# Substitutions in an antibody Fv against a DUF5615 protein

The target was a DUF5615 domain-containing protein from a Chloroflexota bacterium.

Target sequence: MRVKLDENLPLELKRLFMDSGHDADTVLDEGMGGASDSEVLAACLVEERVLVTQDVDFADIRAYSPGEYPGIIVFRLANQSRNTVMEVGTRLIRTLDRSSPEGHLWIVEDARVRIRD

Starting Fv, numbered sequentially along each chain: VH: EVQLQESGPSLVKPSQTLSLTCSVTGDSIRAKLWSWIRKFPGNKLEYMGYILPNGVTFYHPSLKSRISITRDTSKNQYYLQLNSVTTEDTATYYCARPFSYYWGQGTSVTVSS VL: DIVLTQSPATLSVTPGDSVSLSCRASQSRKNDRHWYQQKSHESPRLLIKYASELWSGIPSRFSGSGSGTDFTLSINSVETEDFGMYFCQQPLILHSTFGGGTKLEIK

Folding the sequences together gives this model.
């Protein structure tokens, strides 16, 4: 699966996706640090990548209808430490083996993944 | 299957505004990207710009002062407007989705006095 | 800005020959290179996406390879319908560009 990680996620998460057979890219790899939400979404559309982000503004289905984009995964964690993000990321990778976020909004919480349409 | 068809004038005078329509069937223009591309005499391709699902547009920097891409989702159409044209804007104009996977037939536009 | 340099500008071949077309980028980027064919009086059509992914309905004699700055479109045993222009594209949001093209023509 093709994904784009926003600039606030650990670089080790990119490696986790790659090691699991996914094609992962980051906003920083393209020199887009500080890019607007529209610029990030445009990059995802151009590259056919699911967005992986901690920015909860992307979870607003009134602003970002999930079916109009390649897919959006929002980490909504109580603890945003690197260790917690990596543990959650590992569980997310296993979930991706069984389900596709394409055309959907997934909310990833400390203990579960929720699908919002 | 997705089909795109360009329409508009084949001749425009210098300093006027070029206006083209892309009519889309087989998919909704509310999703993904929809773009305009032109091919100059001599086979040079230029990516002019595109429109996002939320209506935000991105344009080639050399065109930013003169270009507008808009849409009407109820008609499933999107549009190109290029102001203050010169003979250097003579080209074949294409609409495309998603980001050049499917191309329209193209429409030849000549800018001449 | 990324500049894409395609070479050769023209390639004259006999049907049945195998050929390689080059696209070189001015900067190393990820492997997001698309290849298009445009025959006379037709619109461009996608052949290869993401450097090596053959698009639906494209014959298997076409293939793509490369990474970094150097990308190649290969045609194994050129057929008469393959003559025309070939373009590579870098489809980045702020820097989408096309190469200058390679003309594949009959010898």
């Amino acid at each position: 699966m093709r994904v784009k990680l926003d600039e606030n996620l650990p670089l080790e998460l990119k490696r986790l996706f790659m090691d699991s057979g996914h094609d992962a890219d980051t906003v920083l790899d393209e020199g887009m640090g500080g890019a607007s939400d529209s610029e990030v979404l445009a990059a995802c559309l151009v590259e056919e990548r699911v967005l992986v982000t901690q920015d909860v503004d992307f979870a607003d289905i009134r602003a970002y209808s999930p079916g109009e984009y390649p897919g959006i995964i929002v980490f909504r964690l109580a603890n945003q430490s690197r260790n917690t993000v990596m543990e959650v990321g590992t569980r997310l990778i296993r979930t991706l083996d069984r389900s596709s976020p394409e055309g959907h909004l997934w909310i990833v919480e400390d203990a579960r993944v929720r699908i919002r349409d | 299957e997705v089909q795109l068809q360009e329409s508009g004038p084949s001749l425009v005078k210098p300093s006027q505004t070029l206006s083209l329509t892309c009519s889309v069937t087989g998919d909704s223009i509310r999703a993904k990207l929809w773009s305009w591309i032109r091919k100059f005499p001599g086979n040079k391709l230029e990516y002019m710009g595109y429109i996002l699902p939320n209506g935000v547009t991105f344009y080639h920097p050399s065109l930013k002062s003169r270009i507008s891409i808009t849409r009407d989702t109820s008609k499933n159409q999107y549009y190109l407007q290029l102001n203050s044209v010169t003979t250097e804007d003579t080209a074949t104009y294409y609409c495309a989705r998603p980001f050049s996977y499917y191309w329209g037939q193209g429409t030849s536009v000549t800018v001449s006095s | 800005d990324i500049v894409l340099t395609q070479s050769p500008a023209t390639l004259s071949v006999t049907p049945g020959d195998s050929v390689s077309l080059s696209c070189r980028a001015s900067q190393s980027r990820k492997n997001d290179r698309h290849w298009y064919q445009q025959k006379s009086h037709e619109s461009p059509r996608l052949l290869i996406k993401y450097a090596s992914e053959l698009w639906s309905g494209i014959p298997s004699r076409f293939s793509g390879s490369g990474s970094g700055t150097d990308f190649t479109l290969s045609i194994n045993s050129v057929e008469t319908e393959d003559f025309g222009m070939y373009f590579c594209q870098q489809p980045l949001i702020l820097h989408s560009t096309f190469g200058g093209g390679t003309k594949l023509e009959i010898k």

All structures and outcomes here were computed, and no binding was measured.

## Variant 1

The variant combining heavy phenylalanine 58 to tyrosine, light lysine 30 to serine and light isoleucine 93 to leucine was predicted to outperform the starting design, and became the parent sequence.

In CDR-L1, Lys30 had formed salt bridges with target Asp25, Glu30 and Glu47, but sat near the like charges of target Lys4 and Arg49. Serine gave up both attraction and repulsion, and nearby light Asp32 gained a salt bridge to Arg49. In CDR-L3, Leu93 kept target Ala42 and Ala43, trading Met32 and Glu39 for Val46. Tyr58 in CDR-H2 kept target Glu39 and Ala42 but left Ser38. No single substitution could be credited.

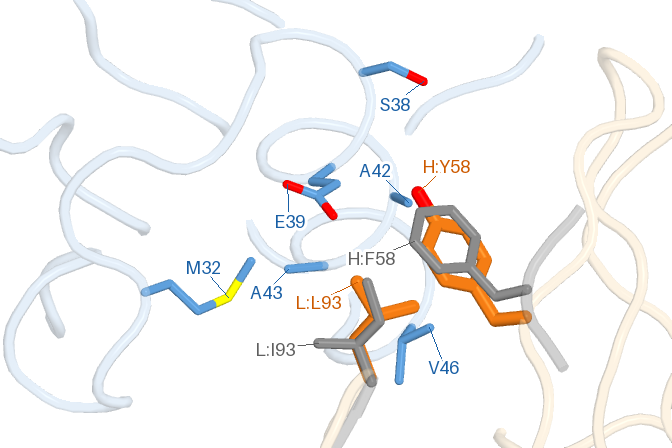
Light isoleucine 93 to leucine and heavy phenylalanine 58 to tyrosine near target Glu39, Ala42 and Val46, with old side chains gray, new ones orange and target residues blue. Only one of the repeated predictions is pictured each time, with dashes for its possible hydrogen bonds; the discussion ignores those that don't recur across predictions.

## Variant 2

Light aspartate 32 to glutamate with light leucine 92 to proline was unfavorable for predicted binding.

The longer glutamate preserved the salt bridges to target Arg2 and Arg49, but now lay against the negatively charged target Glu47. Proline lost the contact that Leu92, in CDR-L3, had made with Glu47. Keeping the charge at light 32 was not enough in this combination.

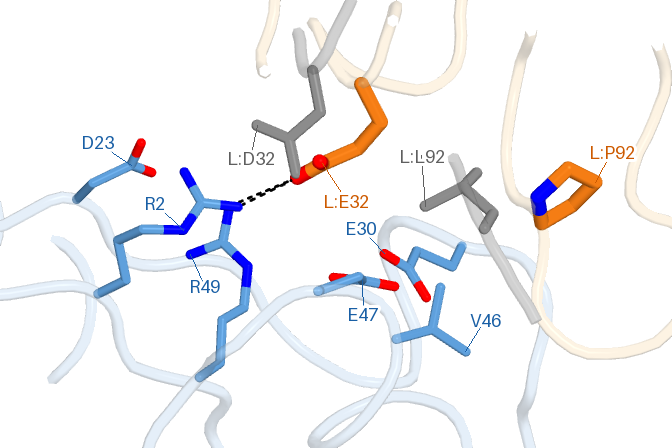
Light aspartate 32 to glutamate and leucine 92 to proline near target Arg2, Glu47 and Arg49.

## Variant 3

With light arginine 29 to valine, aspartate 32 to asparagine and leucine 92 to glycine, predicted binding deteriorated sharply.

Valine lost the CDR-L1 arginine's contact with target Glu30. Neutral asparagine offered a hydrogen bond to target Arg2 in place of the salt bridges, and glycine, lacking a side chain, left target Glu47. Losing charge pairing and packing together probably explained the large drop.

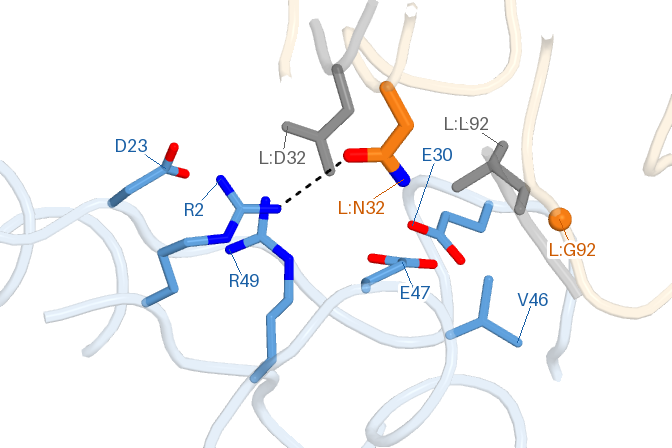
Light aspartate 32 to asparagine and leucine 92 to glycine near target Arg2, Glu47 and Arg49.

## Variant 4

The variant carrying heavy proline 53 to methionine, light tyrosine 50 to leucine and light leucine 93 to valine underperformed the parent sequence in the model.

In CDR-L2, Tyr50 had hydrogen-bonded to target Glu48 and the backbone of Glu47, which a leucine side chain cannot do. Met53 in CDR-H2 exchanged target Leu45 and Glu68 for Tyr69. Val93 kept leucine's partners and added target Met32, so the likelier costs lay at the other positions.

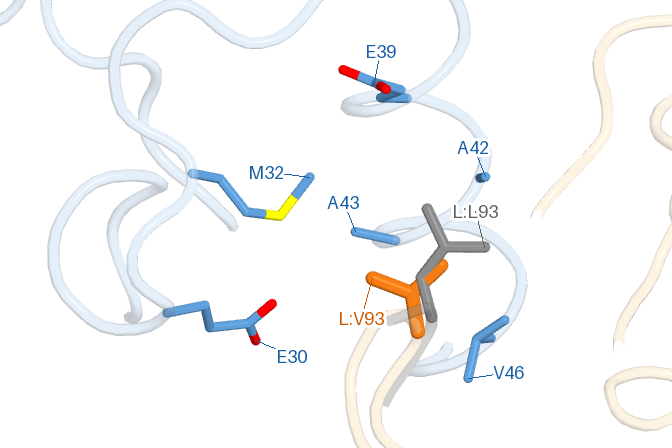
Light leucine 93 to valine near target Met32, Ala42, Ala43 and Val46.

## Variant 5

Heavy tyrosine 50 to arginine, heavy tyrosine 58 to aspartate and light leucine 92 to proline were together strongly unfavorable in the prediction.

Heavy 50, in CDR-H2, only brushed the target with either residue. Asp58 lost the ring's contacts with target Glu39 and Ala42, while light Pro92 scarcely reached target Glu47. Charged side chains may have been poorly suited to the nonpolar helical surface around Ala42 and Val46.

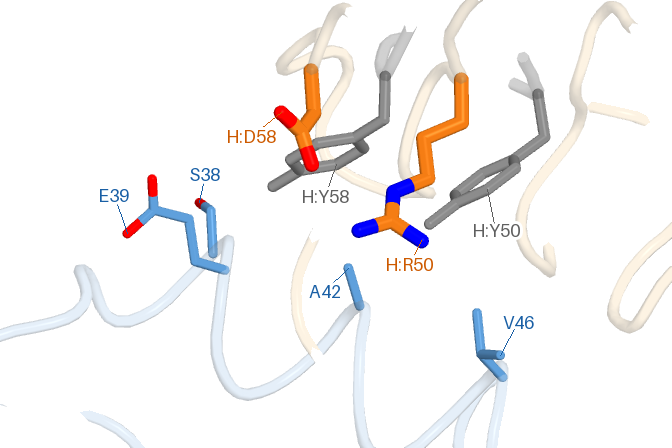
Heavy tyrosine 58 to aspartate and tyrosine 50 to arginine near target Glu39, Ala42 and Val46.

## Variant 6

For heavy tyrosine 50 to glutamine, heavy tyrosine 58 to asparagine and light leucine 92 to methionine, the takeaway was weaker predicted binding.

Gln50 made no lasting contact, Asn58 only grazed target Ala42, and light Met92 turned from target Glu47 to Glu30. The amides brought no charge, suggesting that losing the aromatic rings may itself have been costly.

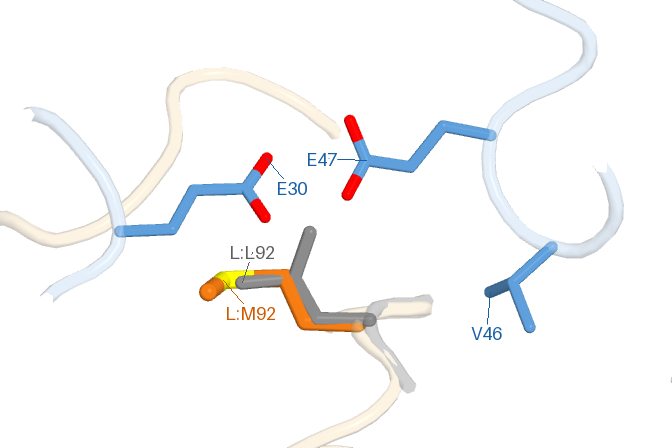
Light leucine 92 to methionine near target Glu30, Val46 and Glu47.

## Variant 7

The variant with heavy phenylalanine 99 to glycine, light aspartate 32 to tryptophan and light leucine 93 to proline was predicted to fall short of the parent sequence.

Glycine removed a CDR-H3 contact with target Val46, and Pro93 also lost Val46. Trp32 rested against target Glu47 but could not form salt bridges with Arg2 and Arg49. Both nonpolar cover and charge pairing were reduced.

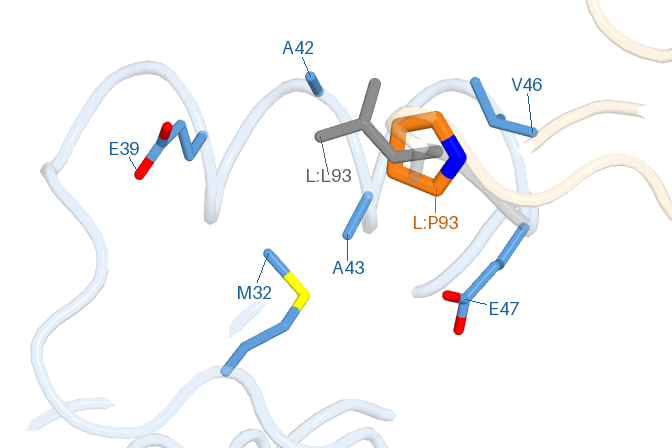
Light leucine 93 to proline near target Ala42, Ala43 and Val46.

## Variant 8

Light aspartate 32 to phenylalanine with light leucine 93 to isoleucine had a strongly unfavorable computed effect.

Phe32 contacted target Val46 and Glu47 but abandoned the target's arginines. Ile93, the starting residue restored, kept target Ala42 and Val46 and lost Ala43. An aromatic ring again appeared to be a poor exchange for the acid, although that substitution was not isolated.

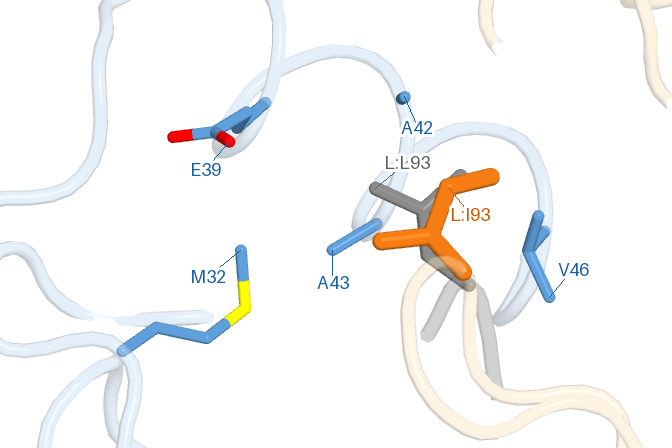
Light leucine 93 to isoleucine near target Ala42, Ala43 and Val46.

## Variant 9

With heavy leucine 33 to phenylalanine, heavy asparagine 54 to aspartate and light arginine 29 to lysine, predicted binding held about steady.

Phe33 in CDR-H1 covered target Leu45 and Val46 as leucine had. Asp54 in CDR-H2 lost only marginal contacts with target Ser38 and Tyr69, and light Lys29 stayed loosely near target Glu30. The interface changed little, and the parent sequence was kept.

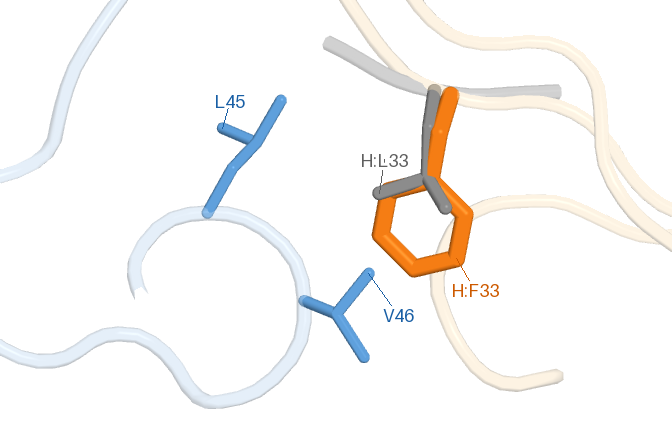
Heavy leucine 33 to phenylalanine beside target Leu45 and Val46.

## Variant 10

The light asparagine 31 to threonine variant was predicted to underperform the parent sequence.

Neither residue at this CDR-L1 position consistently touched the target. Elsewhere, heavy Leu33 lost target Leu45 and light Tyr50 settled against target Glu48. The contacts did not clearly explain the result, though a beta-branched residue might have altered the loop's shape.

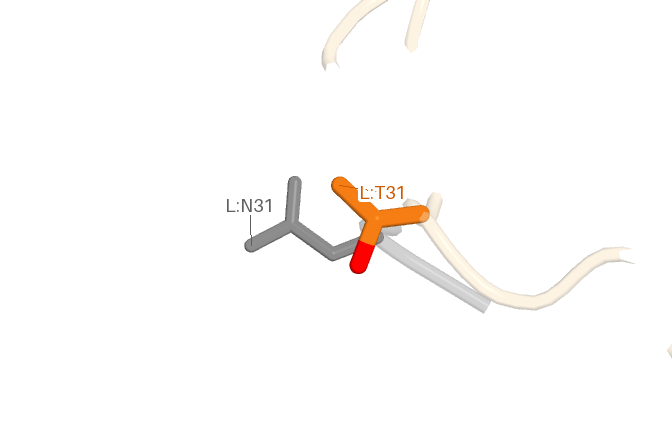
Light asparagine 31 to threonine, with no target residue close enough to be drawn.

## Variant 11

Heavy leucine 52 to tyrosine with light leucine 92 to tryptophan was unfavorable in the model.

Tyr52 in CDR-H2 kept target Ala42 and added Leu45, while Trp92 moved from target Glu47 to Glu30. However, heavy Leu33 lost target Val46, and heavy Tyr58 lost Glu39 and Ala42. The larger rings may have displaced their neighbors from the target.

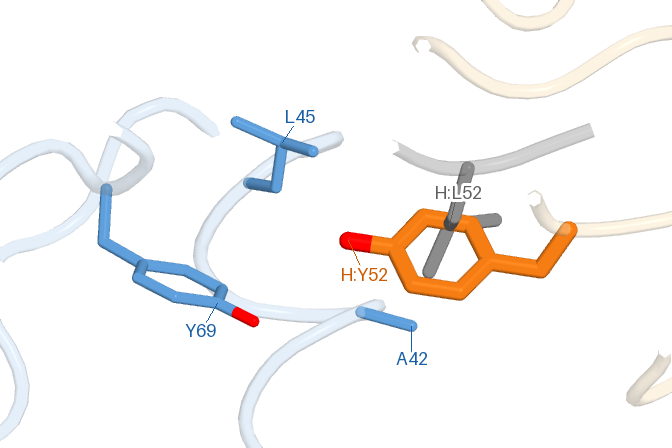
Heavy leucine 52 to tyrosine near target Ala42, Leu45 and Tyr69.

## Variant 12

After heavy tyrosine 58 to lysine and light leucine 93 to phenylalanine, modelled binding deteriorated.

Phe93 retained target Ala42, Ala43 and Val46 and added Met32. Lys58 made no stable contact, even with the oppositely charged target Glu39. Alongside the aspartate and asparagine variants, this suggested that heavy 58 was served better by a ring than by a charge or an amide.

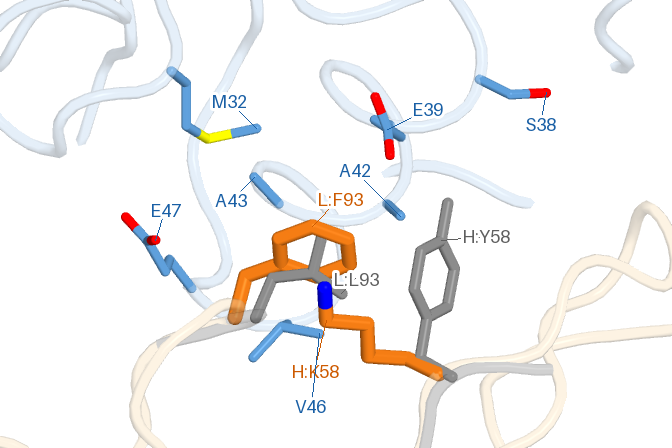
Light leucine 93 to phenylalanine and heavy tyrosine 58 to lysine near target Met32, Glu39 and Ala42.

## Variant 13

The variant joining heavy leucine 33 to phenylalanine, light arginine 29 to serine and light tyrosine 50 to proline trailed the parent sequence in predicted binding.

Pro50 still touched target Arg2 but lost the hydrogen bonds to Glu47 and Glu48. Ser29 swapped contact with target Glu30 for a hydrogen bond to the Asp29 backbone, and Phe33 kept only target Val46. Since Phe33 had been tolerated in variant 9, the light substitutions were the likelier cause.

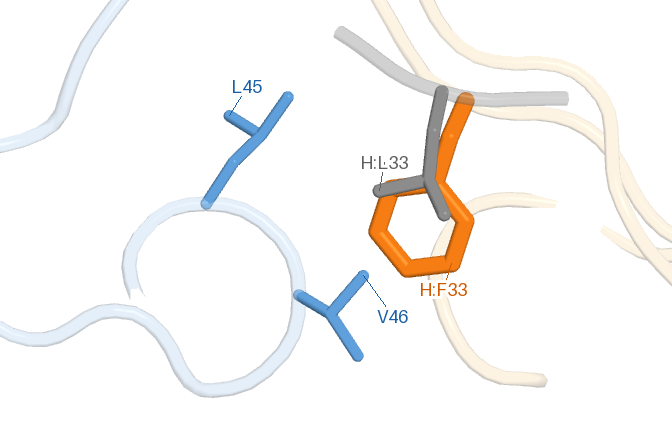
Heavy leucine 33 to phenylalanine beside target Leu45 and Val46.

## Variant 14

Light leucine 92 to proline with light leucine 94 to phenylalanine was computed to be unfavorable.

Phe94 reached target Met32 and Glu39, where leucine had only skimmed Met32. But Pro92 left target Glu47, and light Leu93 between them slipped from target Ala42 and Val46 toward Met32. CDR-L3 seemed to gain at the edge of the site at the expense of its center.

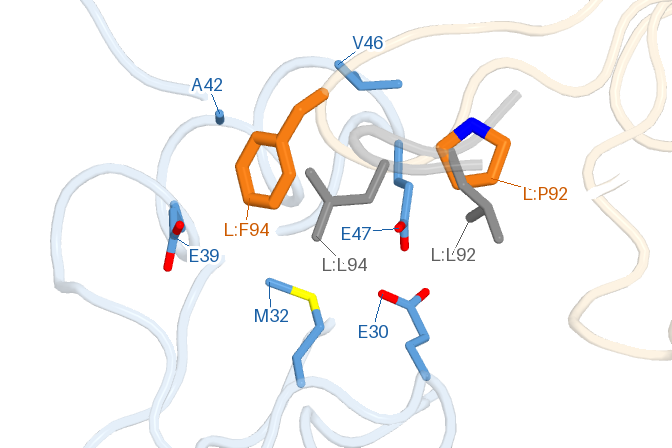
Light leucine 92 to proline and leucine 94 to phenylalanine near target Met32, Glu39, Val46 and Glu47.

## Variant 15

The takeaway for heavy leucine 33 to isoleucine was improved predicted binding, and this variant became the parent sequence.

Both isomers contacted target Leu45 and Val46. Elsewhere, light Tyr50 gained packing against target Glu48, while heavy Pro53 lost target Glu68 and light Leu93 lost Val46. The gain belonged to this lone substitution, but the contacts did not explain it; isoleucine's branching may simply have fitted the helix better.

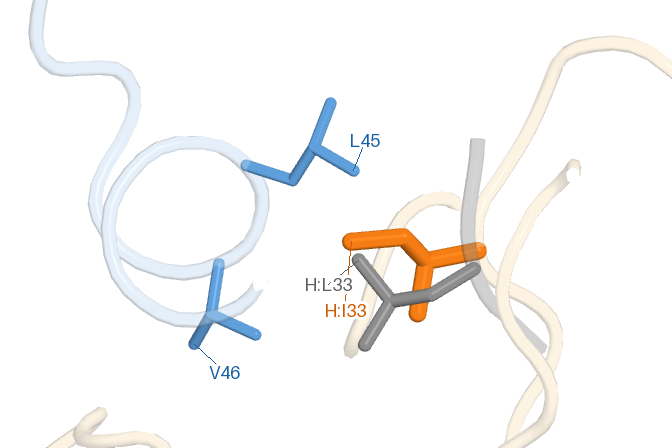
Heavy leucine 33 to isoleucine beside target Leu45 and Val46.

## Variant 16

The variant pairing heavy proline 98 to lysine with heavy phenylalanine 99 to leucine was predicted to outperform the parent sequence, and replaced it.

Pro98 had made no lasting contact. Lys98 took over target Val46 from Phe99, presumably through the hydrocarbon part of its side chain, and formed no salt bridge. Leu99 lay against target Glu48, which heavy Tyr101 released. CDR-H3 thus redistributed its contacts, and neither substitution could be credited alone.

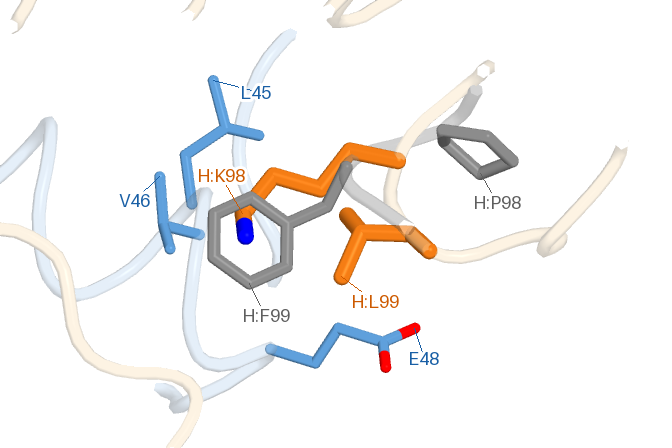
Heavy phenylalanine 99 to leucine and proline 98 to lysine near target Val46 and Glu48, with the old binder laid onto the new pose.

## Variant 17

Heavy leucine 99 to arginine, light tyrosine 50 to leucine and light leucine 92 to arginine were together strongly unfavorable for predicted binding.

Arg99 left target Glu48 for Leu45, a hydrogen bond to the Glu68 backbone and a salt bridge with Glu102. Arg92 paired with target Glu30 but left Glu47, and Leu50 lost the tyrosine's hydrogen bonds. The Fv shifted on the target, pulling heavy Ile33 and heavy Tyr50 off Val46. The new salt bridges apparently could not make up for these losses.

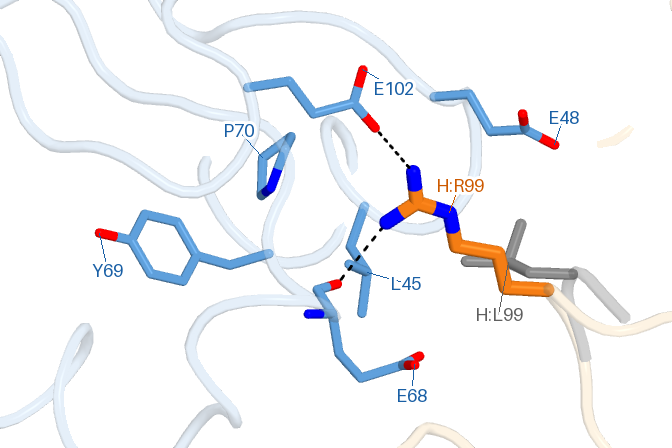
Heavy leucine 99 to arginine near target Glu48, Glu68 and Glu102, with the old binder laid onto the new pose.

## What the predictions favored

Variant 16 was the best design, with far better predicted binding than the start and a confidently modelled interface. It carried the new heavy Ile33, Tyr58, Lys98 and Leu99 and light Ser30 and Leu93.

Final sequence: VH: EVQLQESGPSLVKPSQTLSLTCSVTGDSIRAKIWSWIRKFPGNKLEYMGYILPNGVTYYHPSLKSRISITRDTSKNQYYLQLNSVTTEDTATYYCARKLSYYWGQGTSVTVSS VL: DIVLTQSPATLSVTPGDSVSLSCRASQSRSNDRHWYQQKSHESPRLLIKYASELWSGIPSRFSGSGSGTDFTLSINSVETEDFGMYFCQQPLLLHSTFGGGTKLEIK

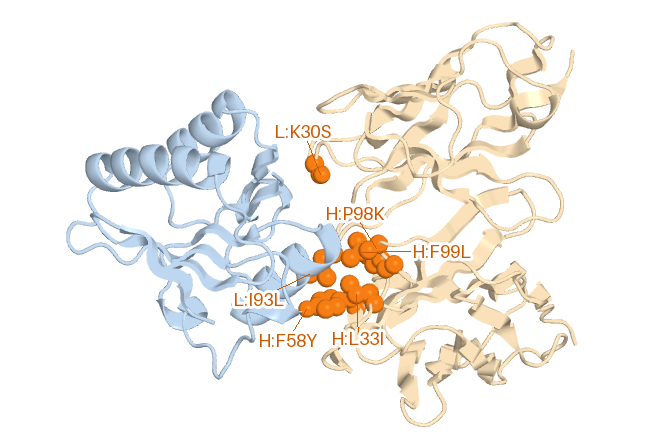
The whole final complex, with the target pale blue, the binder pale orange and side chains that differ from the start as orange spheres.

The predictions favored nonpolar cover for the target helix bearing Ala42, Ala43, Leu45 and Val46. This came from aliphatic residues at heavy 33, heavy 52 and light 93, proline at heavy 53, tyrosine rings at heavy 50 and 58, and the long side chain of heavy Lys98. Leucines at light 92 and heavy 99 lay against the neighboring target glutamates.

At the polar edge, the models favored aspartate at light 32 for target Arg2 and Arg49, tyrosine at light 50 for hydrogen bonds to target Glu47 and Glu48, and a small neutral residue at light 30. Light Arg29 met target Glu30, and framework light Lys49 paired with target Glu48.

Most of these preferences were inferred from combined substitutions. With that caveat, the predictions argued against replacing light Asn31, Asp32, Tyr50 or Leu92, exchanging the heavy 50 and 58 rings for amides or charges, and adding bulk or salt bridges at the cost of contact with the target helix.